Engineer: An arginine flanked by histidines along a helix marks this site on a bacterial DUF507 domain-containing protein, the target of a 91-residue minibinder.

The target sequence is MQPNKAYDEVVEFIASSSPQNVIAFRPSEEAKARVADLIFREKTEGLSDEEKSELDHYMQIEHLMRLAKARAHEYLGK

The starting binder is NEAIEILESFDLIQWIIFWLYVPKPDDEFVKEAKKILYKKGSKIKNPAKLYLFADKLQLKMIDEFSRSGLKKHSDWIALFEKIVDEVIKEL

Predicted starting complex, target first:
Amino acid sequence: MQPNKAYDEVVEFIASSSPQNVIAFRPSEEAKARVADLIFREKTEGLSDEEKSELDHYMQIEHLMRLAKARAHEYLGK
Amino acid sequence: NEAIEILESFDLIQWIIFWLYVPKPDDEFVKEAKKILYKKGSKIKNPAKLYLFADKLQLKMIDEFSRSGLKKHSDWIALFEKIVDEVIKEL
């Protein structure tokens, strides 16, 4: 997924609303375990198109959150 | 230290990208790539810049890896390191 301006406004809104909460947010251990399970199954069984899409969505969400966390740090005076 | 925590959050993403594009990545490939990431990424002290480094790295890996037809894992490692270096210079 290429960087695009569609995320810029959302990133700014999220980061400015509660910078401390944005920085503190982490995926749950359950969510991370699901992603790790999908990777393990790809190594052994292969994944469906739907499961590959799930991994892609995880990467897109992480992309958004990294931009938001970087911006939130700037609001807190980093 | 916060830098290690930020880099650890990238481990899973790095794994996904390797599985999507690198032919039959093994544990040694992933371990070697992780060494490069941590060695160079740990030098970035500003947390905002480190998050931007990780994000730019993700985007550039997808772009370059999706277009590469490399066969040997050593060539993939060299490409990964090249991308890491490029992202650092662009910060």
């Amino acid at each position: 997924m290429q960087p695009n301006k569609a995320y810029d406004e959302v990133v700014e809104f999220i980061a400015s609303s509660s910078p401390q909460n944005v920085i503190a947010f982490r995926p749950s251990e359950e969510a991370k375990a699901r992603v790790a399970d999908l990777i393990f199954r790809e190594k052994t069984e292969g994944l469906s198109d739907e499961e590959k899409s799930e991994l892609d969505h995880y990467m897109q969400i992480e992309h958004l959150m990294r931009l938001a966390k970087a911006r939130a740090h700037e609001y807190l005076g980093k | 230290n916060e830098a290690i925590e930020i880099l650890e959050s990238f481990d899973l993403i790095q794994w996904i990208i390797f599985w999507l594009y690198v032919p039959k990545p093994d544990d040694e490939f992933v371990k070697e790539a992780k060494k490069i990431l941590y060695k160079k990424g740990s030098k970035i002290k500003n947390p905002a810049k480190l998050y931007l480094f990780a994000d730019k790295l993700q985007l550039k890996m997808i772009d370059e890896f999706s277009r590469s037809g490399l066969k040997k894992h050593s060539d993939w490692i060299a490409l990964f390191e090249k991308i890491v270096d490029e992202v650092i210079k662009e910060l």

How do they meet?

Analyst: All structures and binding outcomes here are computed predictions, not measurements. That arginine is target Arg66. Binder helix 3 runs past it, between target His63 and His73, while binder helix 1 covers a hydrophobic patch formed by target Val35, Ile39, Tyr58 and Met59.

Engineer: Binder Leu59, in helix 3, rests against target His63. True or false: L59F weakens predicted binding.

Analyst: False, predicted binding strengthens, and this becomes the running best. Phe59 still meets His63, whose ring may suit an aromatic partner. Binder Asp55 gains a salt bridge to target Arg66, while binder Gln58 loses a hydrogen bond to the target's Met59 backbone.

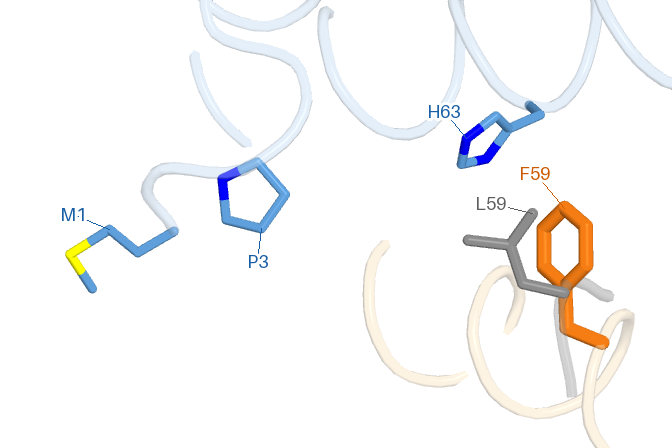
L59F near target His63, with the old side chain gray, the new one orange and target residues blue. Each close-up shows one of several predicted models, with close polar atoms joined by dashes; some don't hold up in repeat predictions, and the text doesn't count them.

Engineer: Binder Ile16 touches target Val35, Ile39 and Met59, and binder Asp55 bonds to target His63 and Arg66. What's the binding outcome of I16V with D55R?

Analyst: A large predicted reduction, with no reliable pose. Arginine may repel Arg66 and valine may underfill the patch, but this step cannot separate them.

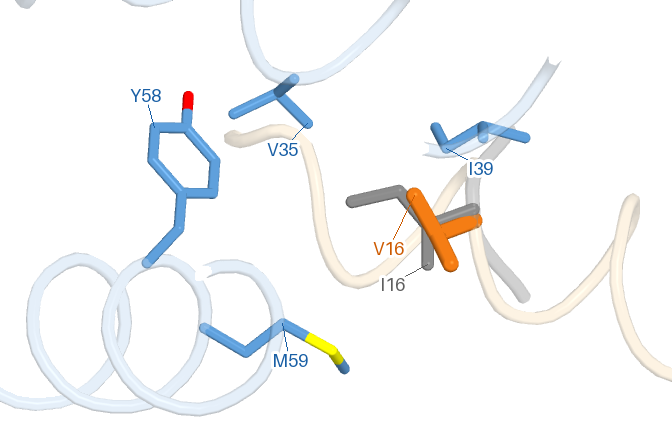
I16V laid onto the earlier pose, near target Val35, Ile39, Tyr58 and Met59.

Engineer: Binder Ile13, in helix 1, lies against target Tyr58, Met59 and Glu62. Does I13N make the binder stickier?

Analyst: No, less sticky in the prediction. Asn13 hydrogen-bonds to Tyr58, which apparently fails to repay the lost nonpolar packing. Binder Leu12 also loses touch with that tyrosine.

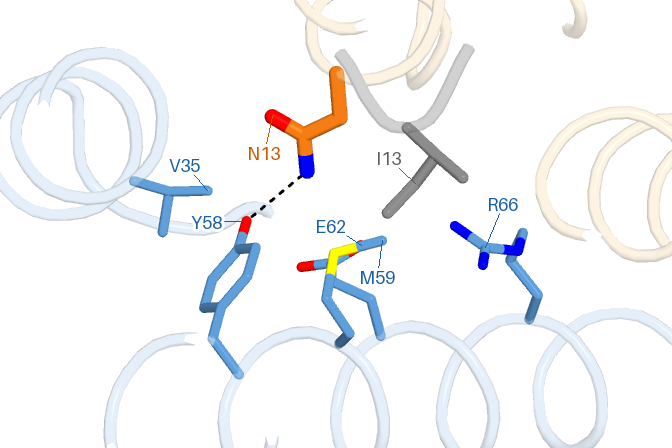
I13N near target Tyr58, Met59 and Glu62.

Engineer: In binder helix 3, Leu52 touches target Ala70, and Gln58 meets target Met59 and hydrogen-bonds to Arg66. Would L52I with Q58R bind better or worse than the running best?

Analyst: Far worse, as modelled, and its placement is uncertain. A positive charge beside Arg66 could be responsible, as could a beta-branched residue in the helix.

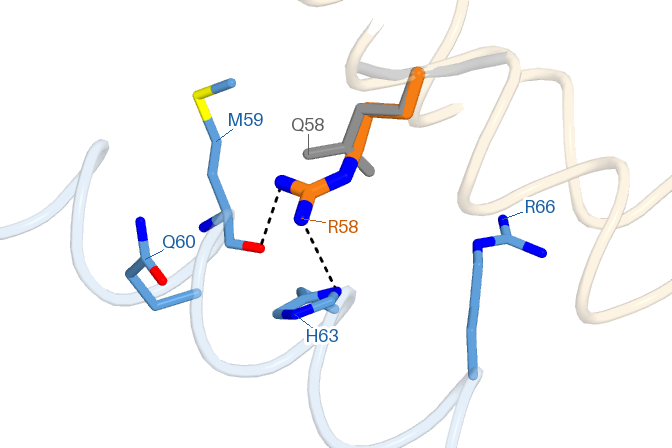
Q58R near target Met59, His63 and Arg66.

Engineer: Binder Leu12 sits among target Lys32, Val35 and Tyr58, and binder Ala48 faces target Ala70. With L12F and A48F, would the complex be more or less stable?

Analyst: Less stable, by prediction. No dependable pose emerges, so crowding by either ring is only a guess.

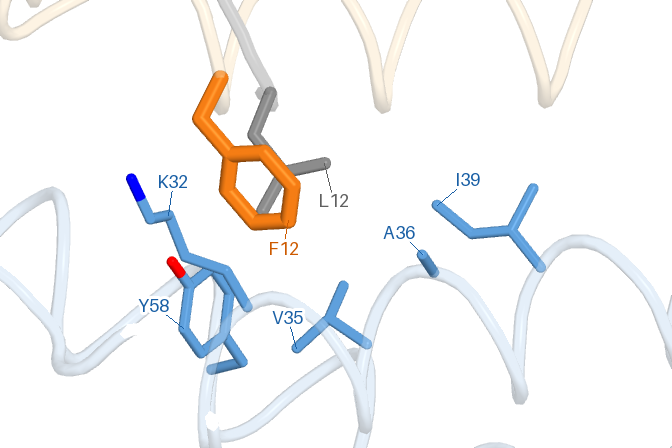
L12F near target Lys32, Val35 and Tyr58.

Engineer: Binder Ala48 and Phe59 touch target Ala70 and His63, respectively. True or false: A48V with F59M makes a weaker binder.

Analyst: True, it is predicted to be weaker. Val48 meets target His73 instead, Met59 stays on His63, and binder Asp55 loses its salt bridge. Either the added bulk or the missing ring may unsettle helix 3.

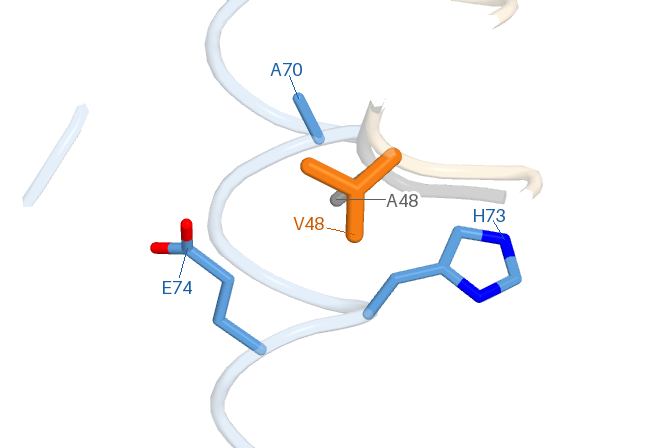
A48V near target Ala70, His73 and Glu74.

Engineer: Binder Tyr51 spans target Arg66, Lys69, Ala70 and His73, while binder Phe59 covers target His63. What does Y51F with F59R do to binding?

Analyst: Predicted binding falls sharply, leaving no trustworthy pose. The pair removes a hydroxyl and swaps a ring for a positive charge facing an already basic helix; either could matter.

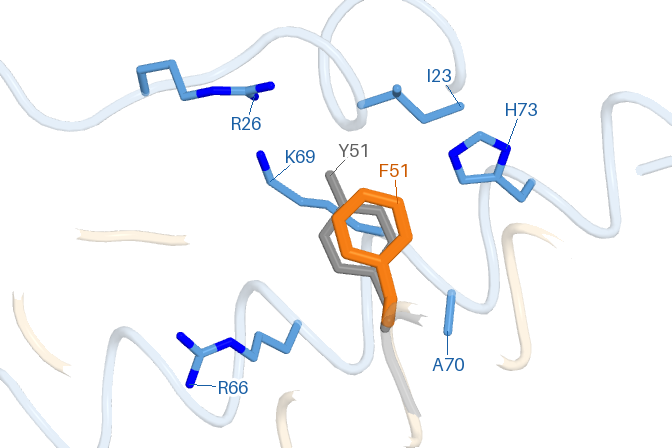
Y51F near target Arg66, Lys69, Ala70 and His73.

Engineer: Binder Trp19, in helix 1, leans on target Ile39 and Lys43. Is the binder stickier with W19A?

Analyst: Yes, it is predicted to be far stickier, and becomes the running best. Ala19 only grazes target Ile39 and Glu42, so the contacts don't explain the gain. Perhaps the bulky indole hinders the helix from seating.

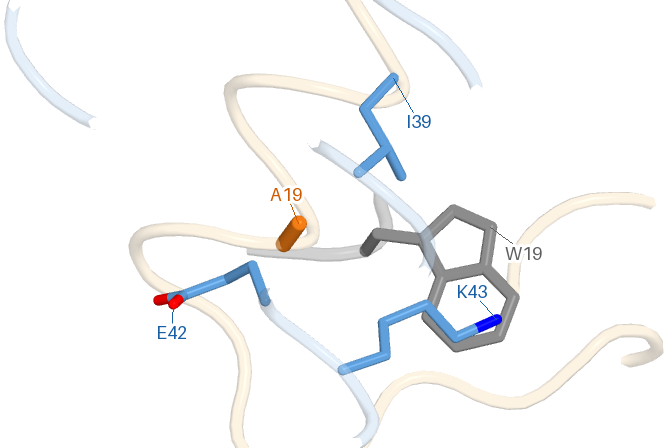
W19A near target Ile39, Glu42 and Lys43.

Engineer: Binder Leu12 contacts target Lys32, Val35 and Tyr58. Would L12W bind better or worse than the running best?

Analyst: Far worse, the prediction says. Trp12 keeps only Lys32, and binder Ile13 comes off target Tyr58 and Met59. New contacts appear elsewhere along helix 1, suggesting that the large ring displaces it.

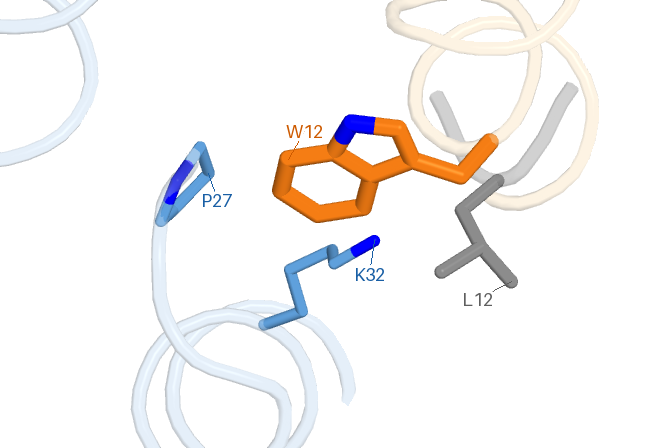
L12W near target Pro27 and Lys32, with the old binder laid onto the new pose.

Engineer: Binder Ser9, in helix 1, brushes target Glu62, and binder Ala54, in helix 3, brushes target Arg66. Would S9Q with A54L make the complex more or less stable?

Analyst: More stable, as computed, and both carry forward. Gln9 reaches target Arg26 and hydrogen-bonds to target Lys69, while Leu54 still hardly meets Arg66. Glutamine's longer polar reach is a plausible reason, though neither replacement is isolated.

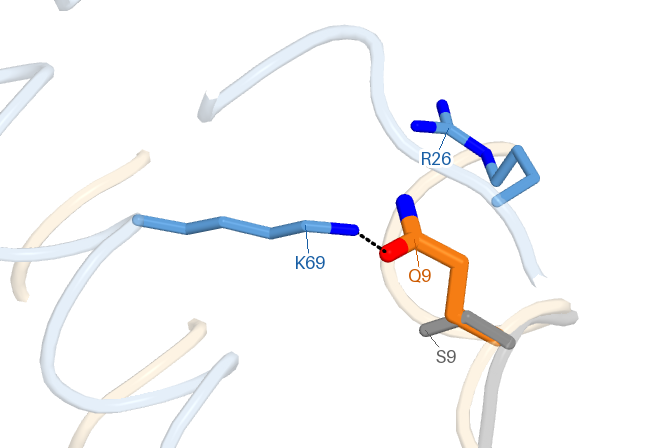
S9Q near target Arg26 and Lys69.

Engineer: Binder Leu12 lies on target Lys32, Val35 and Tyr58, and binder Phe59 on target His63. True or false: L12D with F59P weakens binding.

Analyst: True, predicted binding is far weaker, with no convincing pose. Aspartate would put a charge on a greasy patch, and proline tends to break helices, so both are suspects.

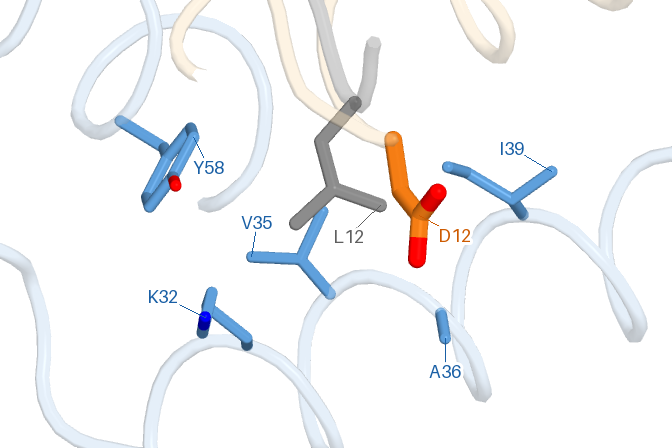
L12D laid onto the earlier pose, near target Lys32, Val35 and Tyr58.

Engineer: Binder Leu20, in helix 1, touches target Glu42. What's the binding outcome of L20R?

Analyst: No meaningful predicted shift, so the running best stands. Arg20 forms a salt bridge with target Asp56, which may only offset the cost of drawing those charges out of water.

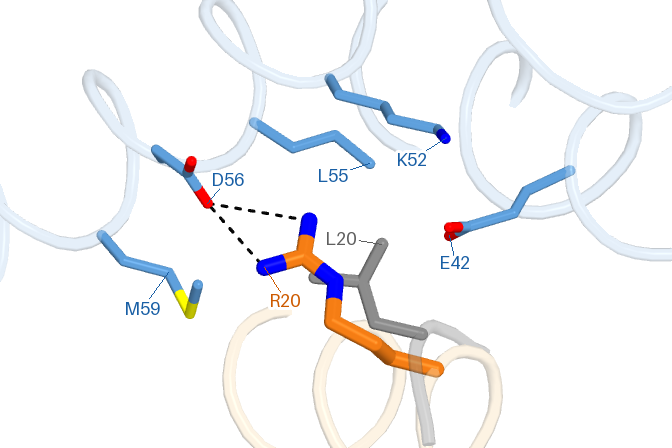
L20R near target Glu42 and Asp56.

Engineer: Binder Trp15 rests on target Ile39, and binder Leu20 on target Glu42. Does W15E together with L20R make the binder stickier?

Analyst: Yes, stickier as modelled, and both join the running best. Glu15 keeps the Ile39 contact, and Arg20 bridges to both target Glu42 and Asp56. Since L20R alone changes little, W15E seems to matter, by itself or by helping to position the arginine.

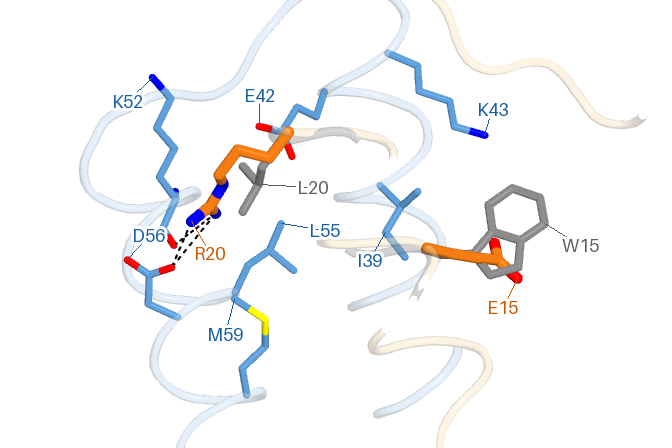
W15E and L20R near target Ile39, Glu42, Lys43 and Asp56.

Engineer: Binder Gln9 meets target Arg26 and Lys69, and binder Asp55 bonds to target His63 and Arg66. Would Q9A with D55K bind better or worse than the running best?

Analyst: Far worse in the prediction, without a reliable placement. Alanine cannot make glutamine's hydrogen bond, and lysine probably repels Arg66. That echoes D55R, though neither charge reversal appears alone.

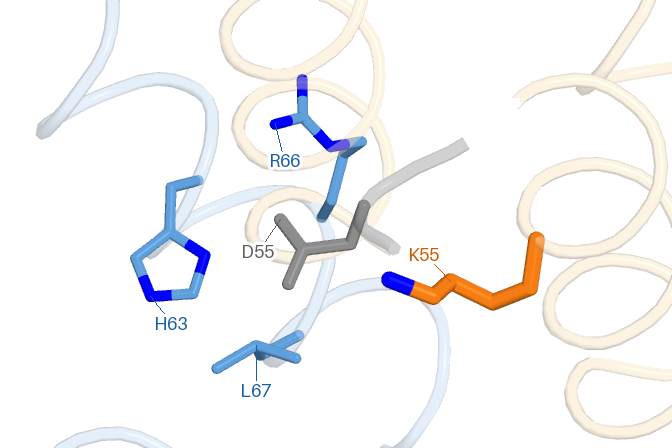
D55K laid onto the earlier pose, near target His63, Arg66 and Leu67.

Engineer: Binder Phe10 touches target Arg66, and binder Arg20 pairs with target Glu42 and Asp56. With F10Y and R20H, would the complex be more or less stable?

Analyst: About equally stable by prediction, so neither is kept. Tyr10 stays on Arg66. His20 hydrogen-bonds to both acids and nestles against target Lys52 and Leu55, perhaps compensating for the lost salt bridges.

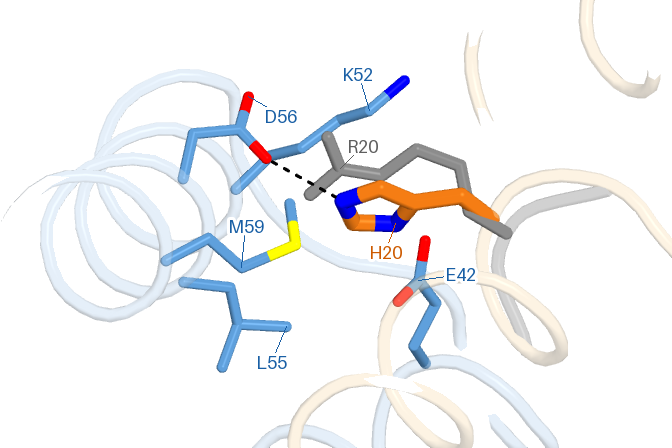
R20H near target Glu42, Lys52, Leu55 and Asp56.

Engineer: Binder Ala19 now touches target Lys43, and binder Ala48 faces target Ala70. True or false: A19K with A48I makes a weaker binder.

Analyst: True, computed binding weakens. Lys19 meets target Ile39, and Ile48 trades Ala70 for target His73 and Glu74. Either position may prefer a small side chain, consistent with earlier steps.

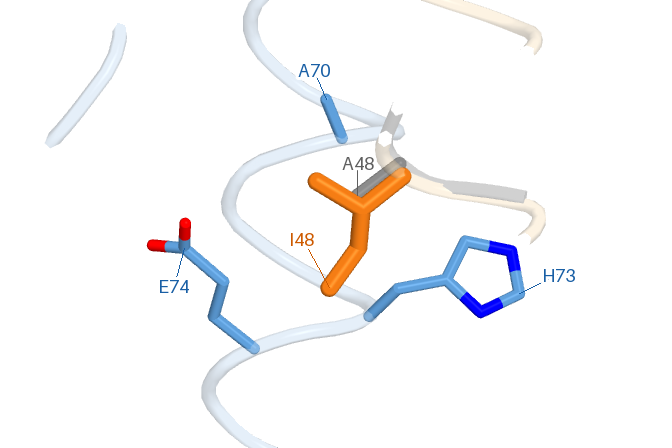
A48I near target Ala70, His73 and Glu74.

Engineer: Binder Phe18, in helix 1, and binder Lys89, in helix 4, make no lasting target contact. What's the outcome of F18L with K89E?

Analyst: No meaningful shift in predicted binding, and neither is kept. The new side chains also stay off the target, which likely explains it.

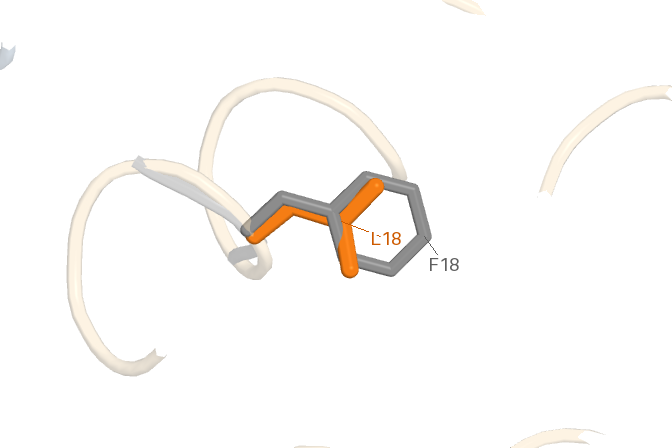
F18L, with no target residue close enough to draw.

Engineer: Binder Glu2, at the start of helix 1, just skims target His73. Does E2P make the binder stickier?

Analyst: No, it is modelled as about equally sticky, and the running best stands. Pro2 has no persistent target contact, and a helix's first turn often tolerates proline.

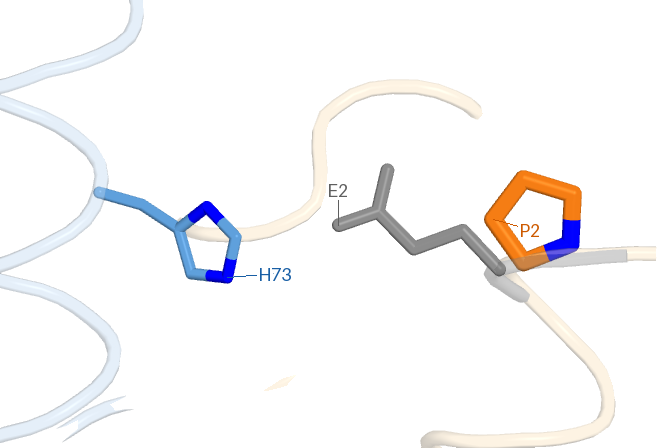
E2P near target His73.

Engineer: Binder Ile13 sits against target Tyr58, Met59 and Glu62, and binder Ile17 grazes that methionine. Would I13R with I17V bind better or worse than the running best?

Analyst: Far worse, as predicted. Arg13 gains a salt bridge to Glu62 and a hydrogen bond to the Met59 backbone, but leaves Tyr58 and sits near the like charge of target Arg66. Val17 loses touch with the target, and binder Leu12 and Ile16 shed some packing. Repulsion and a loosened patch probably outweigh the new bonds, though I17V may contribute.

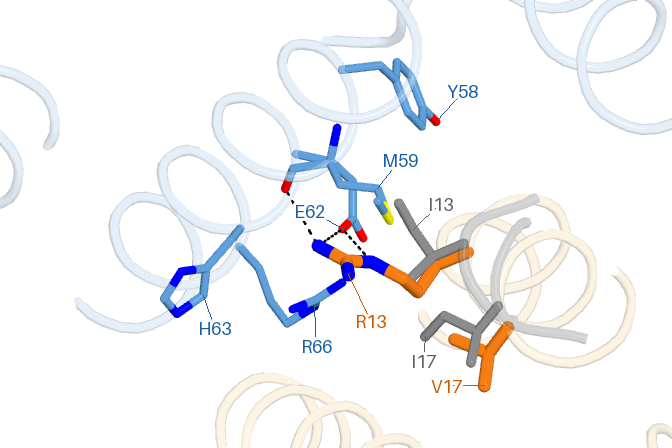
I13R and I17V near target Tyr58, Met59, Glu62 and Arg66.

Engineer: Which design ranks best overall?

Analyst: The one carrying S9Q, W15E, W19A, L20R, A54L and L59F. It is predicted to bind far better than the start, with a confidently modelled interface.

Its sequence is NEAIEILEQFDLIQEIIFARYVPKPDDEFVKEAKKILYKKGSKIKNPAKLYLFLDKLQFKMIDEFSRSGLKKHSDWIALFEKIVDEVIKEL

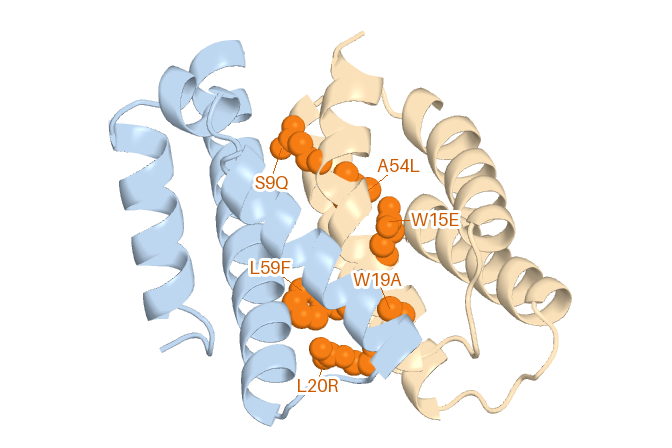
The whole final complex, with the target pale blue, the binder pale orange and side chains that differ from the start as orange spheres.

Engineer: So what does this target want from a binder?

Analyst: On binder helix 1, the predictions favor medium-sized aliphatic side chains, Leu12, Ile13 and Ile16, over target Val35, Ile39, Tyr58 and Met59. Around that core they favor a small residue at binder position 19 and a polar rim: binder Gln9 reaching target Lys69, and binder Glu15 alongside a hydrogen-bond donor at position 20 for target Glu42 and Asp56.

On binder helix 3, the favored designs have Phe59 against target His63, Asp55 and Gln58 bonding to target Arg66, and a small Ala48 with Tyr51 and Leu52 around target Ala70.

The predictions disfavor large rings or an acid at binder position 12, polar residues at 13, bulk at 19 or 48, proline at 59, and positive charge at 13, 55, 58 or 59, near the target's His63 and Arg66. Many of those warnings rest on paired replacements, so the firmest are against tryptophan at binder positions 12 and 19 and asparagine at 13.